The target is a CpcD-like domain-containing protein from Nostocales.

Target sequence: MTYLQALAEFFAWTFPWWGVCHLSFEPSSRTIYIHCQTPGRREAILKNATAIANLDIGVDRFIIIQPGYSDITIPHISRNTSF

Starting antibody Fv, with heavy (H:) and light (L:) chains each numbered sequentially: VH: QVQLQQSGPGLVKPSGTLSLTCAVSGASISSIGNLSWVRQSPGRGLEWIGGIGSNGNTEYSPSLKSRVTMSVDQPKNQFSLHLTSVTAADTAVYYCARRSYPSEYWGQGTLVTVSS VL: DIQLTQSPSSLSVSVGDRVTITCRASQAIGKKLAWYQQKPGKAPKLLLYAASRLGSGVPSRFSGSGSGTDFTLTISSLQPEDFATYYCQHYSSLMFFGGGTKVEIK

A model of the two together, with the target as the first chain:
């Protein structure tokens, strides 16, 4: 099971009302991009920013992208991450 | 271990309000996951009523949305269901559940009867 | 809303039988499907999530397959404790259950 597949399964299980969000990973910046298709999805993800910031999955940040809206950066803050 | 303990009256008069509470032990309801209510009647099987995220955001089944509210009491580590204007069709066993990837925990169930 | 149709609605089977239950979604849901087992007087118990992943403590005789709209739960060799009602549930945008499949002793 790939890293992004596991993350997508986690989001689908944990936040079912978000619907479909496309995920991508940029290894050089250790960033996960969450691509939202509707404004409601973006707001729902933003309201869970603390939970997302605490995800222990080995990345430095999450960036929420929606065409027509400013990007939102959620830095990783979990102390349980080991590198 | 995570446990969900339900409480609330098992008898409600027609046109009244059904109110149930689910107390969570062994985990904080503020931690990542979602909280939901599901009901089951003999003729209808399992029916999702709605859910509430750790941040308080709610989503309700479209068929019940006009009559249902859910809330979280973070200090008490509890979440609640309110269903208004009940009829005999709302007689069911009501379950609370907590989804925490990759797991899910269920309450014991509460039979609520709507009767005069 | 995405509807789930389970078939069959009931099965009469014997211990040791291979049991197959299907669940069909009215729209594509990827692999966002769970299976539950429920015995009389008990809360549902999670068997499978993400179409094919075993829940905690679930015996390996339970397996799931499918993606998109067509999903299958299989019990490779039915045990006495497996007589129960089985439900599928999608979690693609909301969380809705199928109508259930009762597996009963022949």
């Amino acid at each position: 099971m790939t890293y992004l597949q596991a993350l997508a399964e986690f989001f689908a299980w944990t936040f079912p009302w978000w619907g479909v969000c496309h995920l991508s990973f940029e290894p050089s910046s250790r960033t996960i991009y969450i691509h939202c298709q509707t404004p409601g999805r973006r707001e729902a993800i933003l309201k869970n920013a603390t939970a997302i910031a605490n995800l222990d999955i080995g990345v430095d940040r999450f960036i929420i992208i929606q065409p027509g809206y400013s990007d939102i950066t959620i830095p990783h803050i979990s102390r349980n991450t080991s590198f | 271990q995570v446990q969900l303990q339900q409480s609330g009256p098992g008898l409600v008069k027609p046109s009244g309000t059904l109110s149930l509470t689910c107390a969570v032990s062994g985990a904080s309801i503020s931690s990542i996951g979602n909280l939901s209510w599901v009901r089951q009647s003999p003729g209808r099987g399992l029916e999702w009523i709605g859910g509430i995220g750790s941040n308080g955001n709610t989503e309700y089944s479209p068929s019940l949305k006009s009559r249902v509210t859910m809330s979280v009491d973070q200090p008490k580590n509890q979440f609640s269901l309110h269903l208004t204007s009940v009829t005999a069709a709302d007689t069911a066993v009501y379950y609370c559940a907590r989804r925490s990837y990759p797991s899910e925990y269920w309450g014991q169930g509460t039979l609520v009867t709507v009767s005069s | 809303d995405i509807q789930l149709t389970q078939s069959p609605s009931s099965l009469s089977v014997s211990v040791g039988d291979r049991v197959t239950i299907t669940c069909r979604a009215s729209q594509a849901i990827g692999k966002k499907l769970a299976w539950y087992q429920q015995k009389p007087g008990k809360a549902p118990k999670l068997l499978l999530y993400a179409a094919s992943r075993l829940g905690s403590g679930v015996p390996s005789r339970f397996s799931g397959s499918g993606s998109g709209t067509d999903f299958t739960l299989t019990i490779s060799s039915l045990q006495p404790e497996d007589f129960a009602t089985y439900y599928c549930q999608h979690y693609s945008s909301l969380m809705f259950f199928g109508g259930g499949t009762k597996v009963e002793i022949k």

All structures and outcomes here are predictions from computer models, not measurements.

What happens with S to E at position H:100 and K to W at position L:32, where the serine grazes the target's W13 and the lysine rests on its A12?

The pair is predicted to improve binding and becomes the current lead. H:E100 still only grazes W13, while L:W32 spreads across the target's A8, E9 and A12. A broad ring covering more of this helix is the likelier cause, though the edits are not tested apart.

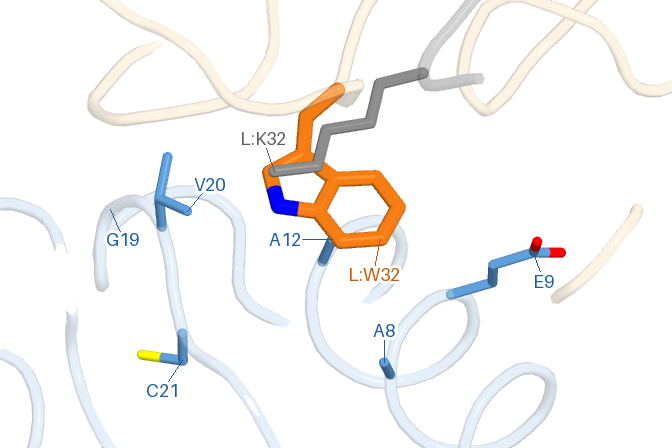
K to W at position L:32 near target A8, E9 and A12, with the old side chain gray, the new one orange and the target blue. These views use one predicted model apiece and draw its polar contacts as dashes; a bond that most other predictions lack is treated as absent in the text.

H:I32 lies against the target's F10, T14, F15 and L55, and H:R99 against W13. What follows from I to L at position H:32 with R to L at position H:99?

The modelled interaction gets much weaker, and both edits are dropped. No reliable pose emerges, so there are no new contacts to interpret. Losing arginine's long, charged side chain beside the W13 ring may matter, but so may the changed branching at H:32.

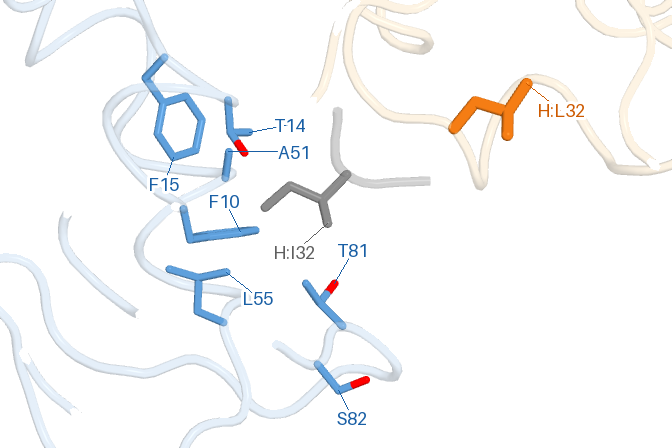
I to L at position H:32, overlaid on the earlier pose near target F10, T14, F15 and L55.

How about S to H at position H:103 and Y to P at position L:91? The serine's backbone hydrogen-bonds to the target's W13, and the tyrosine touches A12 and W13.

This trial is far inferior by the score and is discarded. The complex cannot be placed with confidence. Proline removes an aromatic surface and constrains the loop, while histidine adds bulk, so either could disturb the fit around W13.

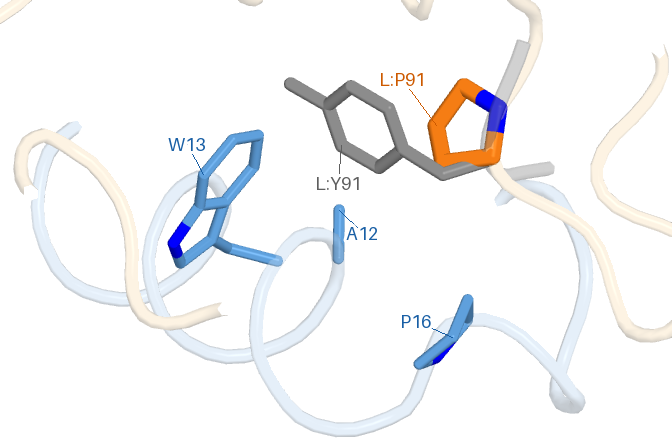
Y to P at position L:91, overlaid on the earlier pose near target A12, W13 and P16.

What if I to L at position H:32, beside the target's F10, T14, F15 and L55, accompanies P to E at position H:102, which brushes W13?

The combination is computed to be unfavorable, so the current lead stands. H:L32 reaches only F10 and A51, and H:E102 remains marginal. Hydrogen bonds to W13 rearrange, and H:N55 loses its bond to the target's K47. Leucine may fit this hydrophobic patch less well, though removing proline could also loosen CDR-H3.

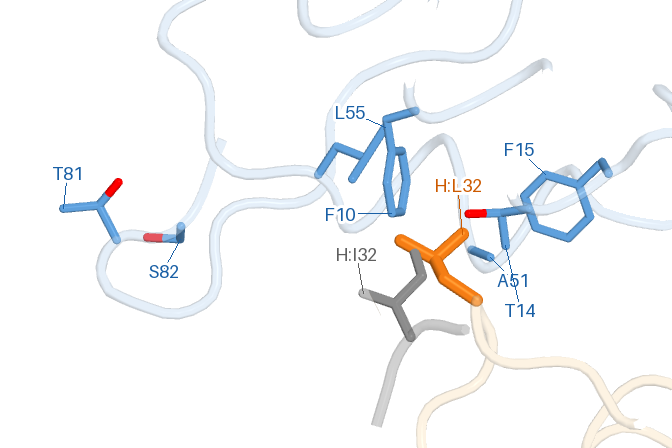
I to L at position H:32 near target F10, T14, F15, A51 and L55.

H:N55 and L:S92 hydrogen-bond to the backbone of the target's K47 and G19, respectively. What comes of N to D at position H:55 with S to N at position L:92?

The modelled interaction gets stronger, and both edits enter the current lead. H:D55 now sits against the target's N48, while L:N92 touches G19 and bonds to the V20 backbone. An acid may suit the neighborhood of K47 and N48, but this trial alone cannot assign credit.

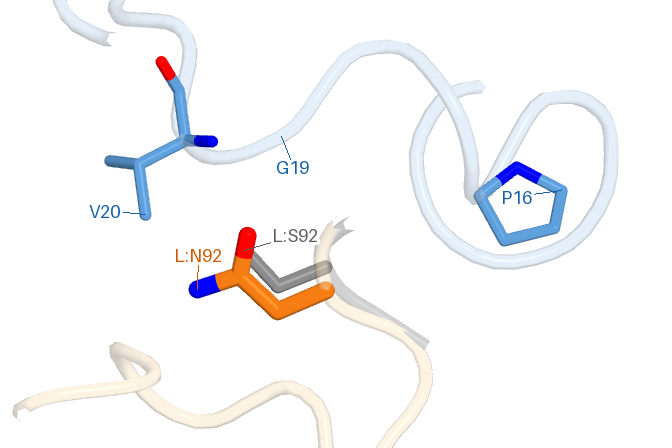
S to N at position L:92 near target P16, G19 and V20.

What about R to E at position H:99, against the target's W13, together with R to T at position L:53, which forms a salt bridge with E9?

These edits are predicted to impair binding severely, and neither is kept. The model finds no convincing arrangement. Removing both positive charges probably costs the E9 pairing and alters the surroundings of W13.

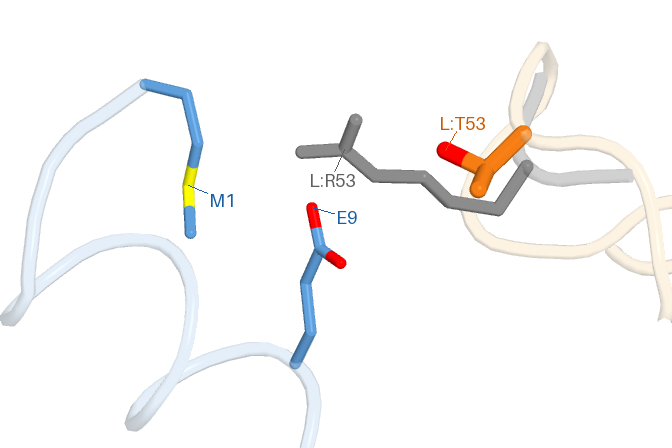
R to T at position L:53, overlaid on the earlier pose near target M1 and E9.

L:N92 touches the target's G19 and bonds to V20. How does reverting it, N to S at position L:92, turn out?

The reversion is superior by the score and becomes the current lead. Serine restores the backbone-to-backbone bond with G19. Elsewhere, H:N57 bonds to N48, H:Y101 bonds to E9, and H:E59 forms a salt bridge with K47. The small side chain may let the loop seat better. The earlier gain now points to H:D55, the only edit left from that pair.

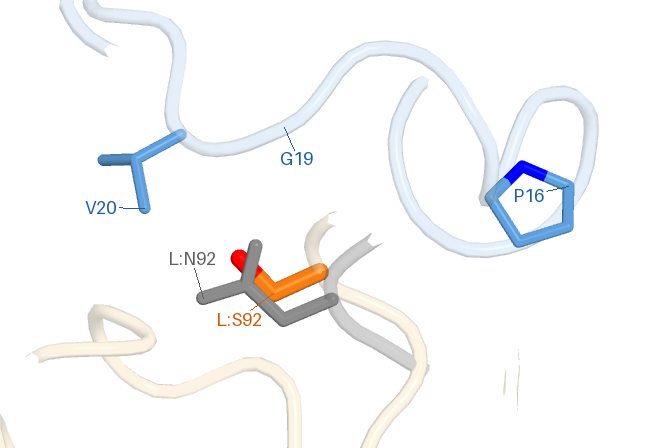
N to S at position L:92 near target P16, G19 and V20.

What does M to Y at position L:95 do, where methionine leans on the target's P16?

It is computed to be strongly unfavorable and is set aside. Tyrosine still touches P16, and some contacts appear elsewhere, but H:N34 loses the target's W13 and W17, and L:K31 loses E9. The effect may be indirect, since the local contact does not explain it.

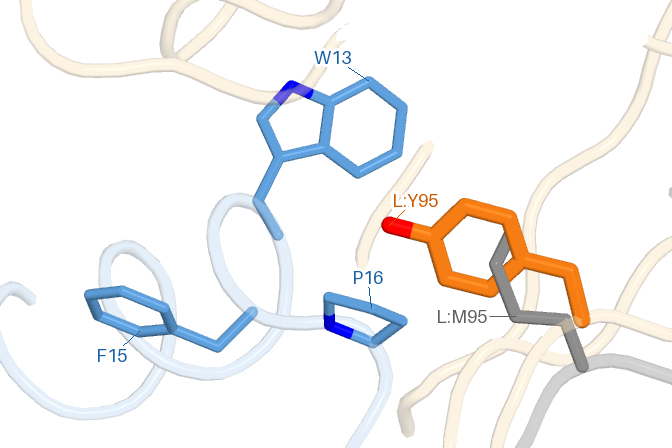
M to Y at position L:95 near target W13, F15 and P16.

H:D55 meets the target's N48, T50 and A51, and L:S93 shares a backbone hydrogen bond with P16. What results from D to S at position H:55 and S to Y at position L:93?

Predicted binding is much weaker, leaving the current lead unchanged. H:S55 only skims the target, and H:N57 loses its bond to N48. L:Y93 touches W17 but gives up the P16 bond. Added ring contact apparently cannot offset these losses.

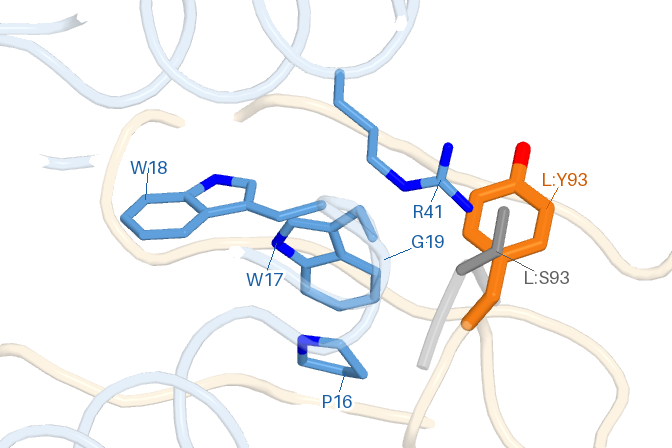
S to Y at position L:93 near target P16, W17 and G19.

L:R53 contacts the target's M1 and pairs with E9. What is the effect of R to E at position L:53 alone?

The edit is predicted to impair binding sharply and is not retained. Glutamate keeps the M1 contact but puts a negative charge beside E9. The pose shifts, and polar links to K47 and N48 disappear. Replacing attraction with repulsion is the likely reason, consistent with the threonine trial also removing this positive charge.

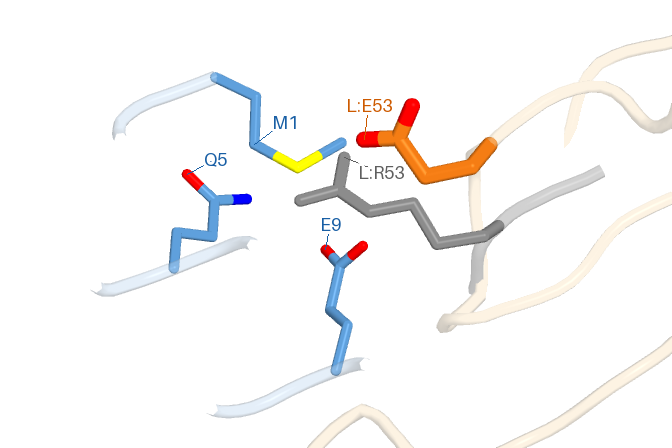
R to E at position L:53 near target M1, Q5 and E9.

How do L to G at position L:94 and M to W at position L:95 fare, when the old residues touch the target's W17 and P16, respectively?

Together they are computed to be favorable and join the current lead. L:G94 trades side-chain contact for a backbone bond with P16, and L:W95 rests on that same proline. Glycine's flexibility may help the loop accommodate a ring. Given the tyrosine result, aromatic character alone seems insufficient, and neither edit can take sole credit.

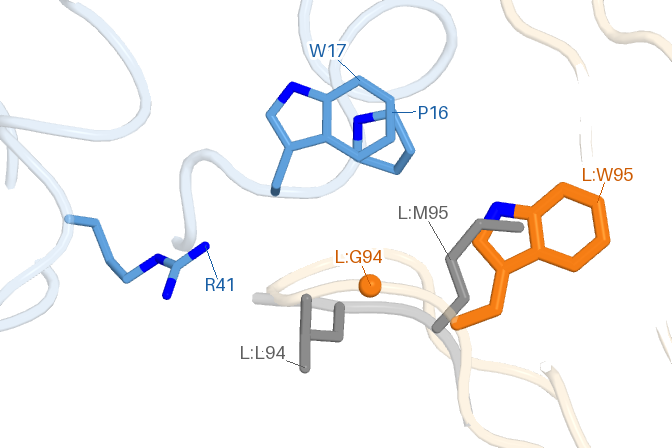
L to G at position L:94 and M to W at position L:95 near target P16 and W17.

L:A50 sits against the target's E9. What happens with A to L at position L:50?

The variant is markedly inferior by the score, so alanine stays. Leucine still touches E9, but L:W32 loses A8 and L:R53 loses M1. A larger hydrophobic group probably crowds the glutamate and displaces nearby contacts.

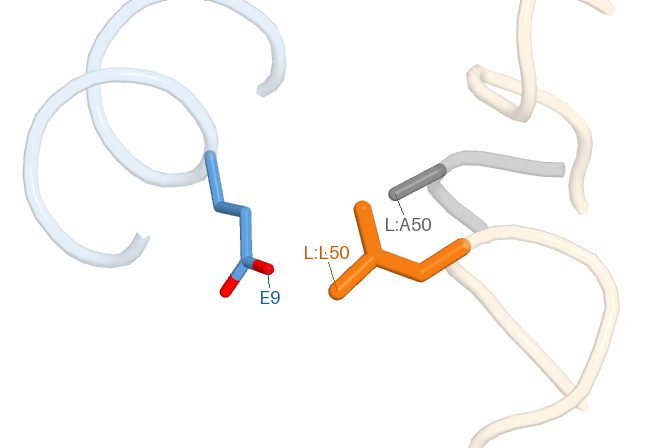
A to L at position L:50 near target E9.

What about I to L at position H:32 with G to T at position H:33? The isoleucine contacts the target's F10 and T14, and the glycine just reaches T14.

The modelled interaction gets weaker, and the pair is dropped. H:L32 exchanges T14 for L55, H:T33 makes no lasting contact, and H:N34 loses its bond to W13. Leucine here has accompanied a predicted loss with every partner, suggesting a preference for isoleucine, although that edit is never isolated.

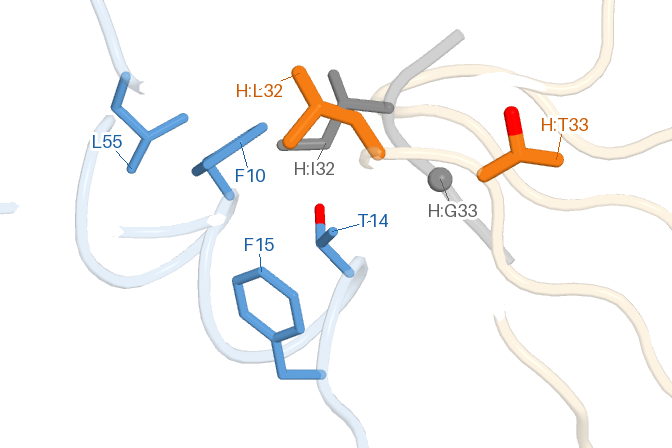
I to L at position H:32 and G to T at position H:33 near target F10, T14 and L55.

H:N34 bonds to the backbone of the target's W13 and T14, and L:Y49 lies against W13. What follows from N to D at position H:34 and Y to R at position L:49?

This is predicted to impair binding, and the current lead holds. L:R49 still touches W13, but H:D34 has no stable contact. Aspartate lacks asparagine's amide donor for backbone carbonyls, which plausibly contributes, as may the lost tyrosine ring.

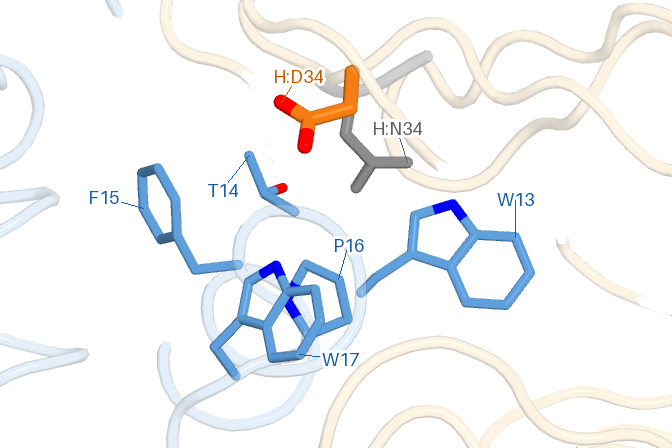
N to D at position H:34 near target W13, T14 and W17.

What comes of S to D at position H:103, whose backbone bonds to the target's W13, with W to Y at position L:32, which covers A8, E9 and A12?

The result is inferior by the score, and neither edit is carried forward. H:D103 preserves the backbone bond, but L:Y32 touches only A12. Reduced helix coverage is a likely cause, though the added charge may contribute.

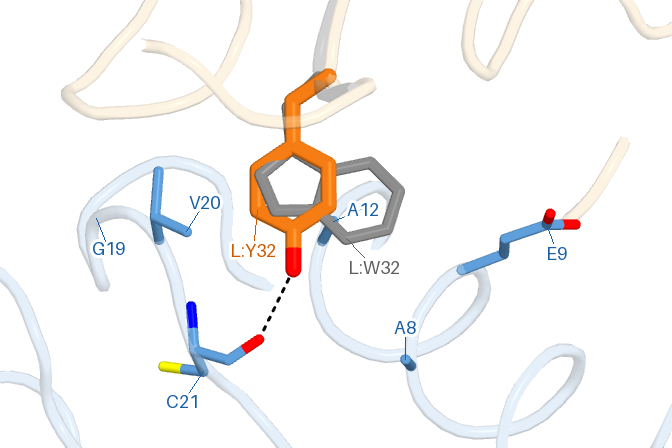
W to Y at position L:32 near target A8, E9 and A12.

The best design overall is the lead from trial 11, carrying H:D55, H:E100, L:W32, L:G94 and L:W95. It is far superior to the start by the score, and its predicted interface is confident.

Final sequences: VH: QVQLQQSGPGLVKPSGTLSLTCAVSGASISSIGNLSWVRQSPGRGLEWIGGIGSDGNTEYSPSLKSRVTMSVDQPKNQFSLHLTSVTAADTAVYYCARREYPSEYWGQGTLVTVSS VL: DIQLTQSPSSLSVSVGDRVTITCRASQAIGKWLAWYQQKPGKAPKLLLYAASRLGSGVPSRFSGSGSGTDFTLTISSLQPEDFATYYCQHYSSGWFFGGGTKVEIK

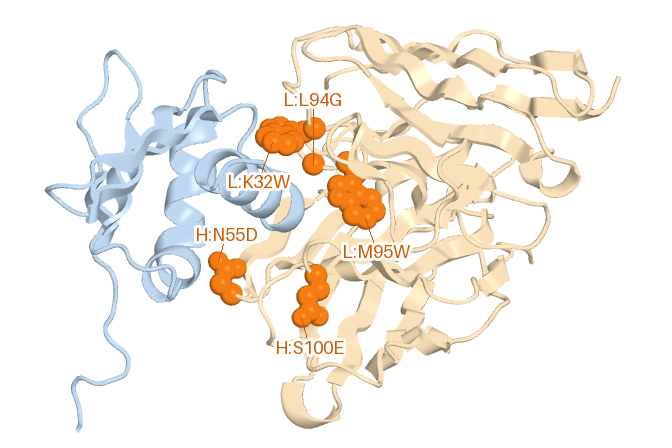
The final complex, with the target pale blue, the binder pale orange and side chains that differ from the start as orange spheres.

What does this target want from a binder?

The predictions favor surrounding the target's W13 with the aromatic H:Y101, L:Y49 and L:Y91, alongside H:R99 and L:L46. They also favor an amide at H:34 for the W13 and T14 backbone, and isoleucine at H:32 against F10 and T14. Around the target's E9, they favor positive L:R53 and L:K31, a small L:A50 and a broad L:W32. Aspartate at H:55 suits the N48 and A51 region. Along the target's P16 to G19 loop, small L:S92, L:S93 and L:G94 supply backbone bonds, with L:W95 against P16.

The clearest things to avoid, by these predictions, are an acid at L:53, leucine's bulk at L:50 and tyrosine at L:95 beside L:L94. Replacing H:I32, H:N34, H:R99 or L:Y91 also looks risky, though that evidence comes only from paired edits.